Designing a nanobody against a Dyella carboxypeptidase-like regulatory domain

The target is a carboxypeptidase-like regulatory domain-containing protein from an unclassified Dyella, and the sequence used may be just one domain of it. The site is a largely nonpolar face of beta strands and their neighboring loops. The binder is a 125-residue nanobody. All structures and outcomes here come from computation, and none has been measured.

Target sequence: MKSLLLIAAAVLLTTPAMAGESTGYIYGYADPSAQIVVVNEDTSAVIGVVAKPDGTYRADDLAPGHYAITEAGEHHAQRHLSVNAGKGSNVDLAGHKG

Starting nanobody: QVQLQESGGGTVQPGGSLKLSCSAAPESISSIFLMGWFRQAPGQEREFVAGIFSVLDLTYYADSVKGRFTISRDNAMNAVYLQMNSVKAEDTAVYYCAAKPWGERGTLTEGYDYWGQGTQVTVSS

Backbone model:
């Protein structure tokens, strides 16, 4: 096989390797429609997601690694967590505890 | 839909300071996720200098400029700045402003979709 297919397997980590066991996800509650920034601290990959009007959010297809996640807006602290292949990680960003 | 325009380039002595500005058109402010500065010296590849998120006070710097350059943003003006302090001859380059819209994947240093025309910075004795 030519290295194009292997580059496509590195680049094509885009196709068959995305079947779920190679990535994880982050989910939870944020302020309604909040903008959320997700940074892979190991690779510098960046993803922006937006919470739904009901406050639920989900960041999918995350390579395993160490992540920082932050809700945009005043008084939101950056949260840190590990993402593992095939697993979800729950992070509530809204901070509604009394 | 983002149009970027750099300004503030010029000649500066080694050890001096210069501030670059990048204006962005506001029509696409909700589509901006990450703003950055890049530079290209004659005969070299374009390289990342600094980046800032549109909605966070979170900044990133190339090692070669860390501690000397500061990126900042004025959200009301949809503009980004690069404060260049303690400049060196190696900082001589054309500096480009760039933007990555929401919804695009990439890294802090790659995958920028919109680019300005560039502004020349020359560090000379």
């Amino acid at each position: 096989m030519k290295s194009l297919l292997l580059i496509a397997a590195a680049v094509l980590l885009t196709t068959p390797a995305m079947a779920g066991e190679s990535t994880g996800y982050i989910y939870g509650y944020a302020d309604p429609s909040a903008q959320i920034v997700v940074v892979n601290e190991d690779t510098s990959a960046v993803i922006g997601v937006v919470a739904k009007p009901d406050g639920t959010y989900r960041a999918d297809d995350l390579a395993p690694g160490h992540y920082a996640i932050t809700e945009a807006g005043e008084h939101h602290a950056q949260r840190h967590l590990s993402v593992n292949a095939g697993k979800g990680s729950n992070v509530d960003l809204a901070g509604h505890k009394g | 839909q983002v149009q970027l325009q750099e300004s503030g380039g010029g000649t500066v002595q080694p050890g001096g300071s210069l501030k670059l500005s990048c204006s962005a058109a506001p029509e696409s402010i909700s589509s901006i996720f990450l703003m950055g500065w890049f530079r290209q010296a004659p005969g070299q590849e374009r390289e990342f200098v600094a980046g800032i998120f549109s909605v966070l006070d979170l900044t990133y710097y190339a090692d070669s400029v860390k501690g000397r350059f500061t990126i900042s943003r004025d959200n009301a003006m949809n503009a980004v700045y690069l404060q260049m302090n303690s400049v060196k001859a190696e900082d001589t380059a054309v500096y480009y402003c760039a933007a990555k819209p929401w919804g695009e994947r990439g890294t802090l240093t790659e995958g920028y979709d919109y680019w300005g025309q560039g502004t020349q910075v020359t560090v000379s004795s």

Numbering runs sequentially along each chain and follows no antibody scheme. At the start, the nanobody's Phe33 (CDR1) and Phe53 (CDR2) cover the target's Val37 and Val46, while its CDR3 lies along the target strand from Ser44 to Val49. Every substitution is made in the nanobody, and each design is compared with its parent, the best design so far.

What does Leu58→Ile + Trp102→Ile do? Leu58 in CDR2 only grazes the target's Gln78, whereas Trp102 in CDR3 rests on the target's Gln35, Gly48 and Val49. Predicted binding is greatly reduced, and no reliable pose emerges. Losing the broad indole ring is the likelier cause, since glycine leaves an exposed surface that a flat ring covers well.

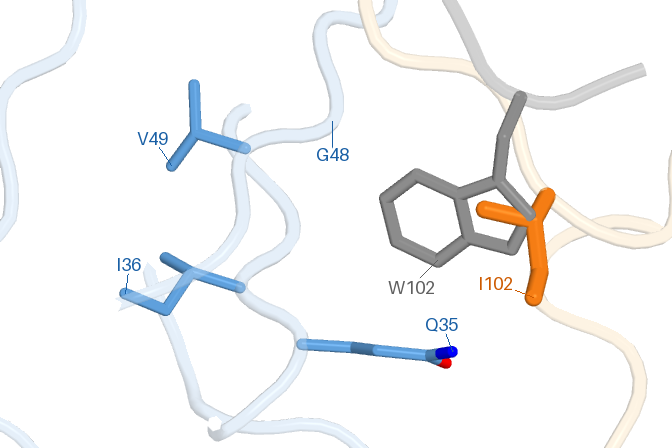
Trp102→Ile beside target Gln35, Ile36, Gly48 and Val49, with the old side chain gray, the new one orange and target residues blue. In every panel, a dashed line is a polar contact in that particular model; the description keeps to bonds found in a majority of the models.

How does Phe53→Tyr + Gly106→Ser + Leu108→Asn fare? Phe53 covers target Val37, Val39 and Val46. In CDR3, Gly106 and Leu108 form backbone hydrogen bonds with target Val46 and Ser44 respectively, and Leu108 also lies against both. The design is predicted to bind more weakly, with an uncertain placement. All three substitutions add polar groups near valines, where shedding water may bring little return.

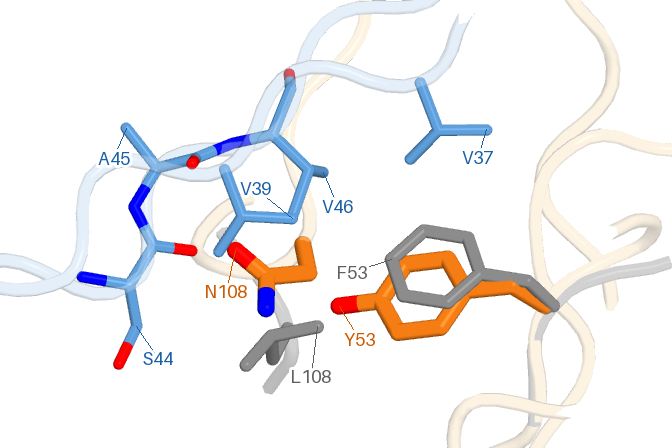
Leu108→Asn and Phe53→Tyr, overlaid on the parent's pose, near target Val37, Val39, Ser44 and Val46.

What follows from Leu56→Ile + Thr107→Ser + Leu108→Ile? Leu56 in CDR2 sits on target Val37, Thr70 and Ala72, Thr107 on target Ser44 and Ala45, and Leu108 on target Ser44 and Val46. Computed binding goes up, and this design becomes the parent. Both isoleucines keep the leucines' contacts, while Ser107 touches only lightly. Trp102 loses target Val49, and the binder's Arg105 loses a hydrogen bond to target Asp61. Beta-branched side chains may fit better, but the contacts do not explain the gain.

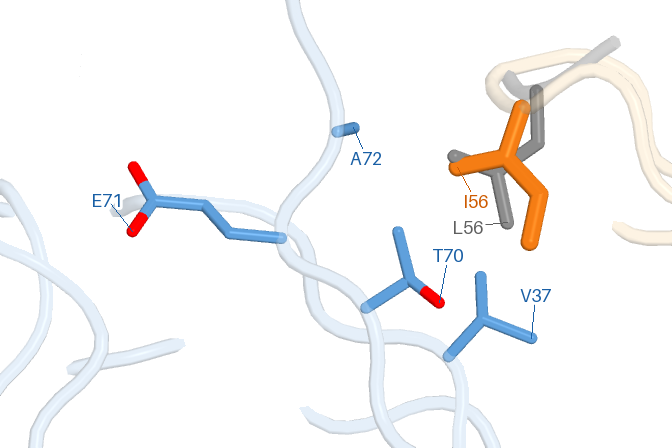
Leu56→Ile among target Val37, Thr70, Glu71 and Ala72.

Now consider Ile56→Val + Tyr60→Lys + Gly106→Ala: what happens? Ile56 meets target Val37, Thr70 and Ala72, Tyr60 in CDR2 has no lasting contact, and Gly106 pairs with target Val46. The design underperforms in silico. Val56 and Ala106 keep those contacts, Lys60 hydrogen-bonds to target Ser44, and the binder's Asp57 and Glu104 gain bonds to target Gln78 and Gly48. Extra hydrogen bonds are thus no guarantee, and the contacts leave this decline unexplained.

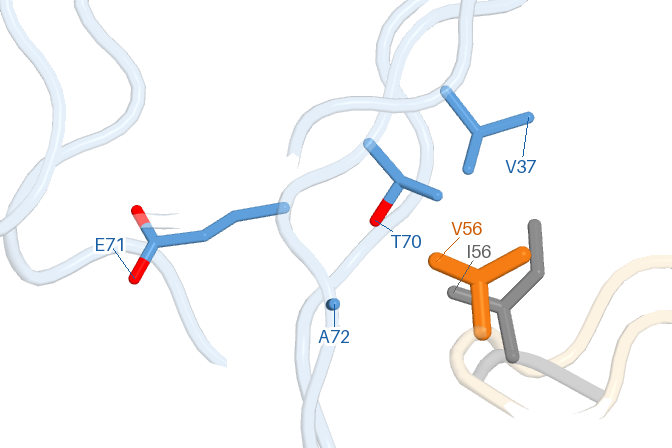
Ile56→Val with target Val37, Thr70, Glu71 and Ala72.

What is the effect of Trp102→Arg + Ile108→Tyr? In the parent, Trp102 lies on target Gln35 and Gly48, and Ile108 on target Ser44 and Val46. Computed binding goes down sharply. Arg102 finds no stable partner, and Tyr108 keeps the backbone bond to target Ser44 but trades Val46 for Val39. Arg105 regains its bond to target Asp61, which apparently cannot make up for the lost nonpolar cover.

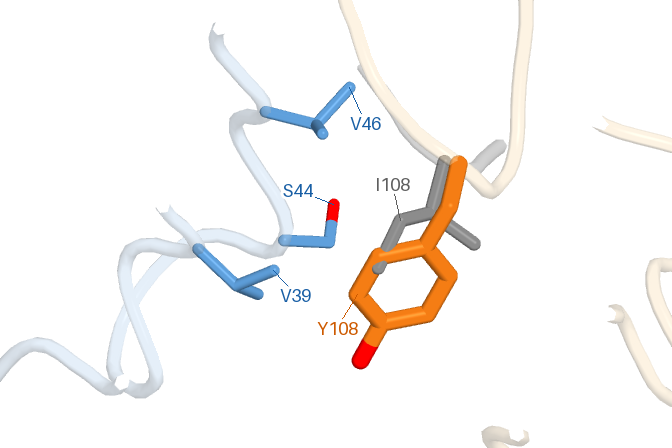
Ile108→Tyr next to target Val39, Ser44 and Val46.

What about Lys100→Ile alone? This CDR3 lysine touched target Val46 at the start but has no persistent contact in the parent. The design is predicted to bind more tightly, so Ile100 is carried forward. It only brushes target Val46, yet the binder's Val55 now reaches target Gln35, Trp102 recovers target Val49, and Arg105 bonds to target Asp61 again. Removing a charge beside a nonpolar patch plausibly lets the loops settle.

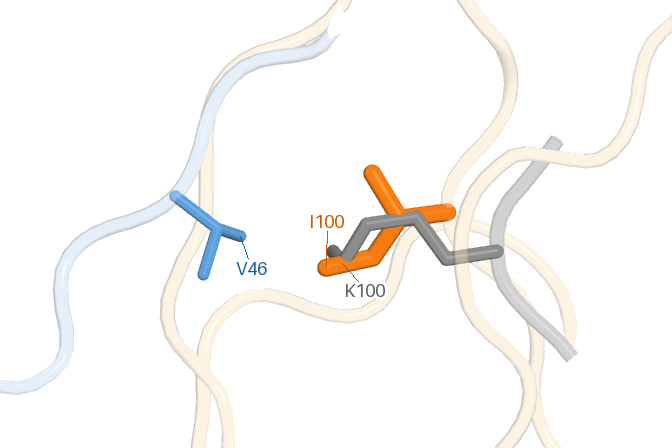
Lys100→Ile near target Val46.

How does the interface respond to Phe33→Arg + Phe53→Pro + Gly103→Tyr? Phe33 spans target Val37, Val46, Ile47 and Gly48, Phe53 covers the target's valines, and Gly103 in CDR3 skims target Gly48. The design is predicted to bind far more weakly and has no dependable pose. A charge in the nonpolar core, a proline in place of an aromatic ring or new bulk in CDR3 could each be responsible.

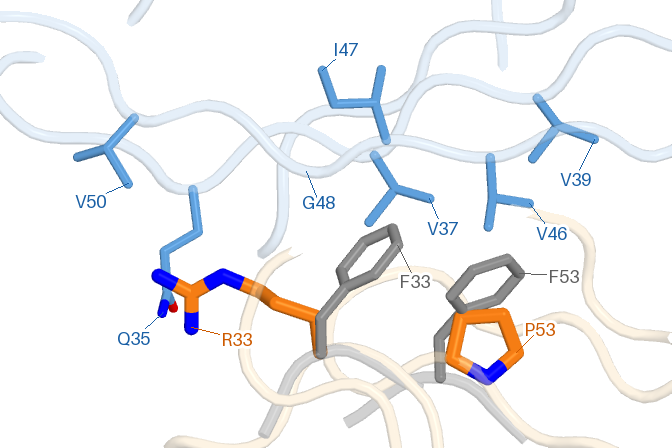
Phe33→Arg and Phe53→Pro, overlaid on the parent's pose, near target Val37, Val39, Val46, Ile47 and Gly48.

Where does Glu104→Asp + Gly106→Pro + Ser107→Leu lead? Glu104 has marginal contact with target Val46, Gly106 bonds to that residue's backbone, and Ser107 lightly follows target Thr43 to Val46. Predicted binding is much reduced, and the nanobody cannot be placed with confidence. Proline lacks an amide hydrogen and restricts the backbone, so it may disrupt the strand pairing, although it is not tested alone.

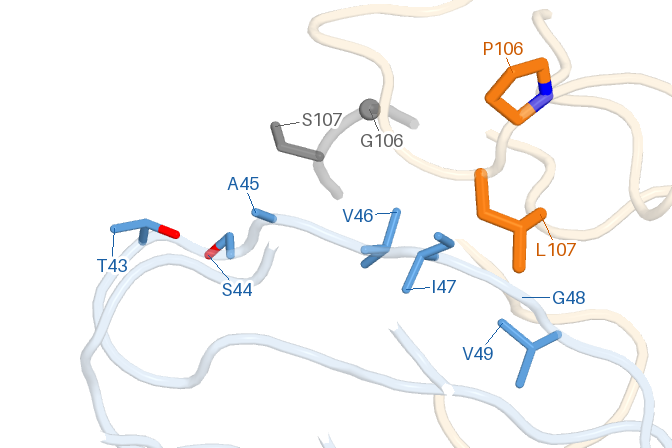
Ser107→Leu and Gly106→Pro, overlaid on the parent's pose, along target Thr43 to Val49.

What comes of Ile56→Val + Tyr60→Ile + Ile108→His? Ile56 rests on target Val37, Thr70 and Ala72, Tyr60 now grazes target Val39, and Ile108 holds target Ser44 and Val46. This combination underperforms badly in silico and gives no trustworthy pose. Valine offers less surface and histidine is more polar, so packing may weaken at two places at once.

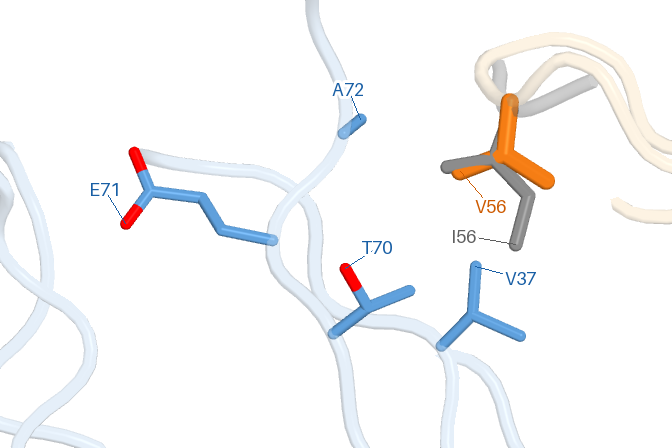
Ile56→Val by target Val37, Thr70, Glu71 and Ala72.

How does Phe33→Leu + Glu110→Gly compare? Phe33 lies across target Val37, Val46, Ile47 and Gly48, while Glu110 in CDR3 makes no regular contact. Predicted binding is improved, and both substitutions enter the parent. Leu33 meets the same target residues, and Gly110 still has no steady partner. Leucine may fit more comfortably, or glycine may relax the loop, but the contacts cannot say which matters.

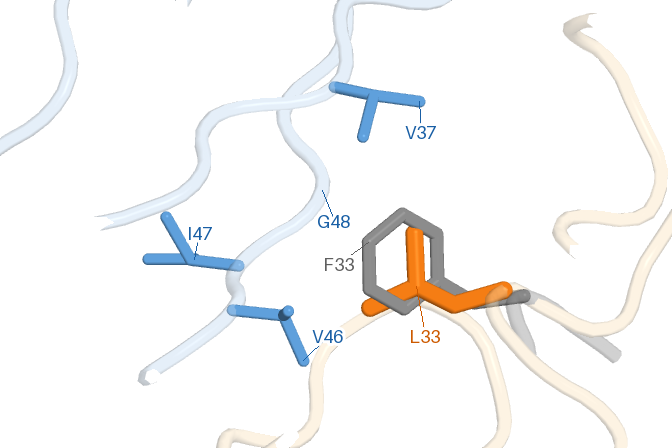
Phe33→Leu, with the earlier binder overlaid on the new pose, against target Val37, Val46, Ile47 and Gly48.

What results from Val55→Phe + Arg105→Leu? Val55 in CDR2 sits on target Ala72. Arg105 leans on target Ile47 and hydrogen-bonds to the backbone of target Asp60 and Asp61. Computed binding goes down steeply. Phe55 merely skims target Ala72 and Gly73, and Leu105 keeps Ile47 but cannot form arginine's bonds. Ser107 gains a bond to target Ser44, while Leu33 slips off target Val46, Ile47 and Gly48. A lost anchor and added bulk may together shift the binder.

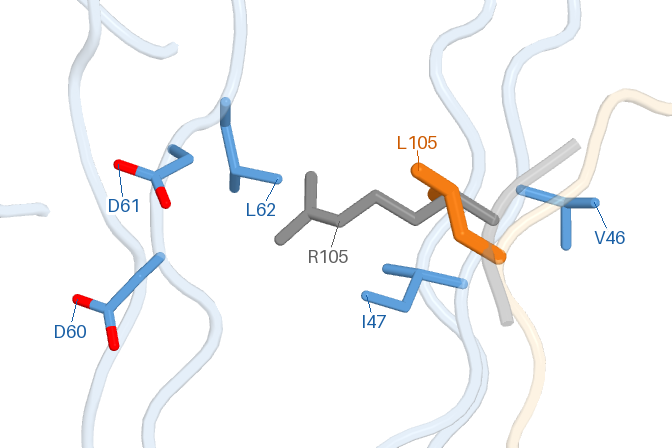
Arg105→Leu near target Ile47, Asp60, Asp61 and Leu62.

What should we expect of Phe53→Met + Trp102→Thr? Phe53 covers target Val37, Val39 and Val46, and Trp102 now stretches over target Gln35, Ile36, Val37, Gly48 and Val49. The design is predicted to bind much more weakly. Met53 preserves the valine contacts, but Thr102 offers only a hydrogen bond to target Gln35. This again suggests that the indole's broad surface is hard to replace.

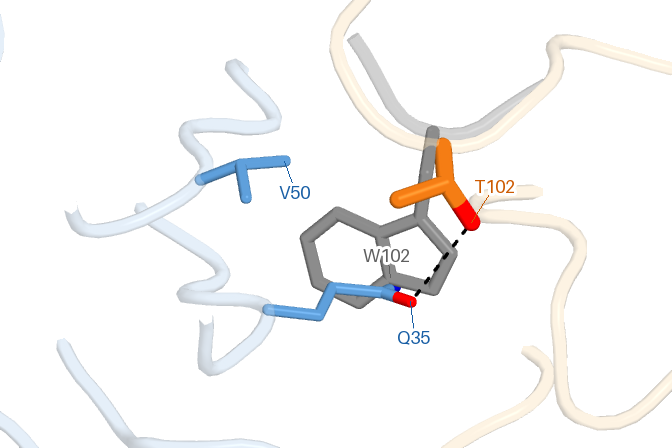
Trp102→Thr, with the earlier binder overlaid on the new pose, beside target Gln35 and Val50.

How does Val55→Ala + Ile100→Asp + Glu104→Met turn out? Val55 contacts target Ala72, and Ile100 and Glu104 both brush target Val46. Predicted binding is severely reduced, with no credible pose. Aspartate returns a charge to position 100, a plausible liability given the earlier lysine result, though the other substitutions may contribute.

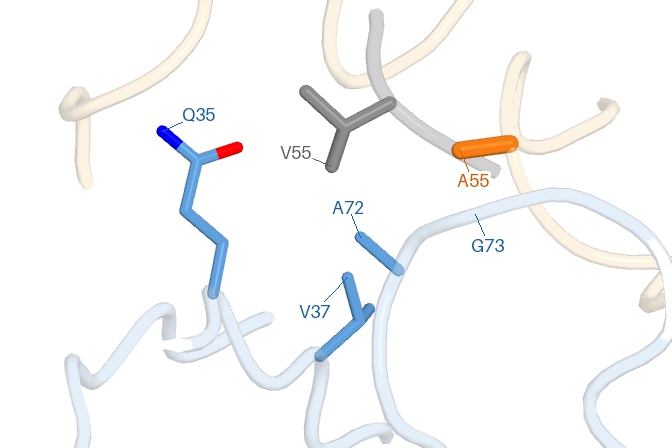
Val55→Ala with target Gln35, Val37, Ala72 and Gly73.

What happens with Trp102→Ile + Gly106→Ile? Trp102 bridges the target strands carrying Val37 and Gly48, and Gly106 pairs with target Val46. Computed binding goes far down, and the placement is unresolved. Isoleucine probably covers too little at 102 and may crowd the paired backbones at 106.

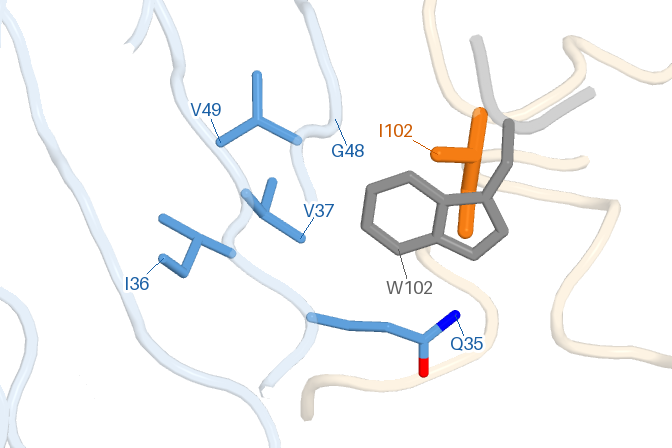
Trp102→Ile, overlaid on the parent's pose, at target Gln35, Ile36, Val37, Gly48 and Val49.

What does Ile100→Arg + Arg105→Lys + Ile108→Leu bring? Ile100 grazes target Val46, Arg105 links target Ile47 with the Asp60 and Asp61 backbone, and Ile108 lies on target Ser44 and Val46. The design underperforms by a wide margin in silico. Arg100 contacts target Val46 and bonds to its backbone, and Leu108 keeps the existing contacts. Lys105 retains target Ile47 but loses the hydrogen bonds, suggesting that arginine's reach and shape matter beyond its charge. The charge at 100 may also cost something.

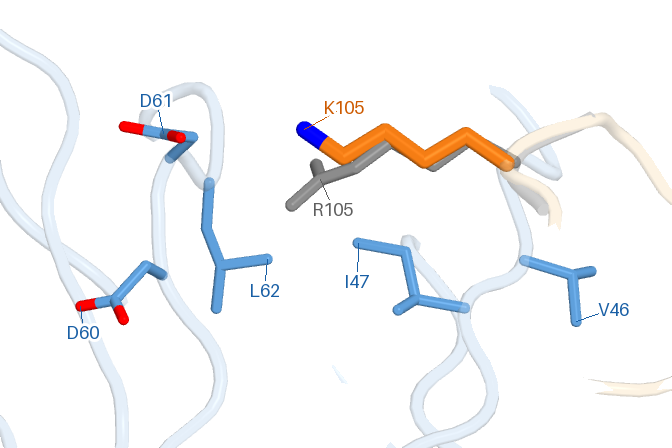
Arg105→Lys near target Ile47, Asp60, Asp61 and Leu62.

What does Ile56→Tyr do by itself? Ile56 nestles among target Val37, Thr70 and Ala72. Predicted binding is greatly reduced. Tyr56 keeps target Val37 and Thr70 but loses Ala72. This lone substitution accounts for the drop, probably because a long, flat ring fits a spot suited to a compact aliphatic group poorly.

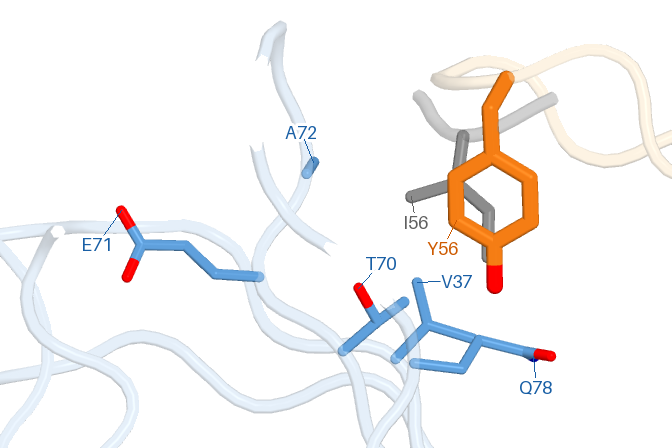
Ile56→Tyr among target Val37, Thr70, Glu71, Ala72 and Gln78.

How does Val55→Ile + Ser107→Asp perform? Val55 rests on target Ala72, and Ser107 on target Ser44. The design is predicted to bind more weakly. Ile55 adds target Gln35 and Val37, and Asp107 stays on Ser44, but Leu33 loses target Gly48. The larger side chain may nudge the core, or the new charge may be unwelcome beside the strand.

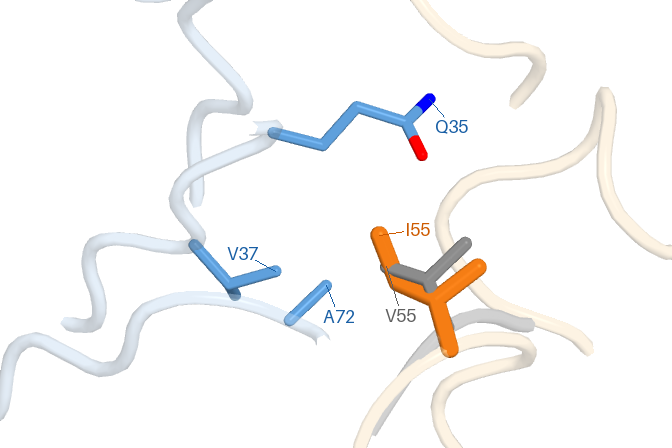
Val55→Ile with target Gln35, Val37 and Ala72.

The best design overall carries Phe33→Leu + Leu56→Ile + Lys100→Ile + Thr107→Ser + Leu108→Ile + Glu110→Gly. It far outperforms the starting nanobody in silico, and its interface is modelled with confidence.

Final nanobody: QVQLQESGGGTVQPGGSLKLSCSAAPESISSILLMGWFRQAPGQEREFVAGIFSVIDLTYYADSVKGRFTISRDNAMNAVYLQMNSVKAEDTAVYYCAAIPWGERGSITGGYDYWGQGTQVTVSS

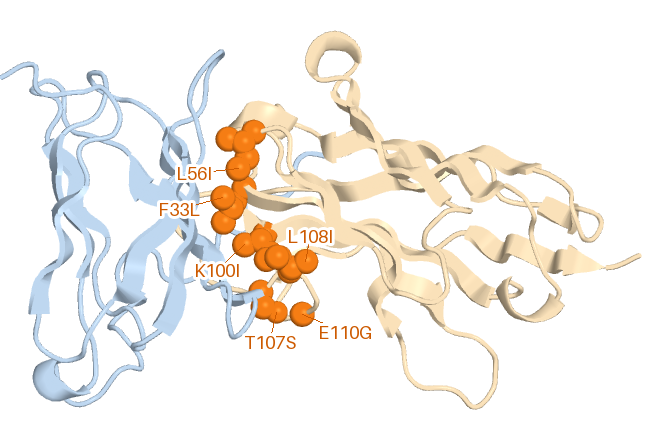
The final complex, with the target pale blue, the binder pale orange and side chains that differ from the start as orange spheres.

The predictions favor nonpolar cover over the target's Val37, Val39 and Val46, supplied by the binder's Leu33, Phe53, Ile56 and Ile108, with a modest valine at 55 against target Ala72. They favor tryptophan at 102 across target Gln35 and Gly48, and arginine at 105 to reach the backbone of target Asp60 and Asp61. The binder's Gly106 and Ile108 pair with the target strand, with a small neutral residue between them and an uncharged one at 100.

The predictions disfavor tyrosine at 56 and, less certainly because those substitutions came in groups, replacing Trp102 or Arg105, adding a side chain at 106, or bringing charged or polar groups into the nonpolar core. On this target, extra hydrogen bonds appear to be a poor trade for well-fitted packing.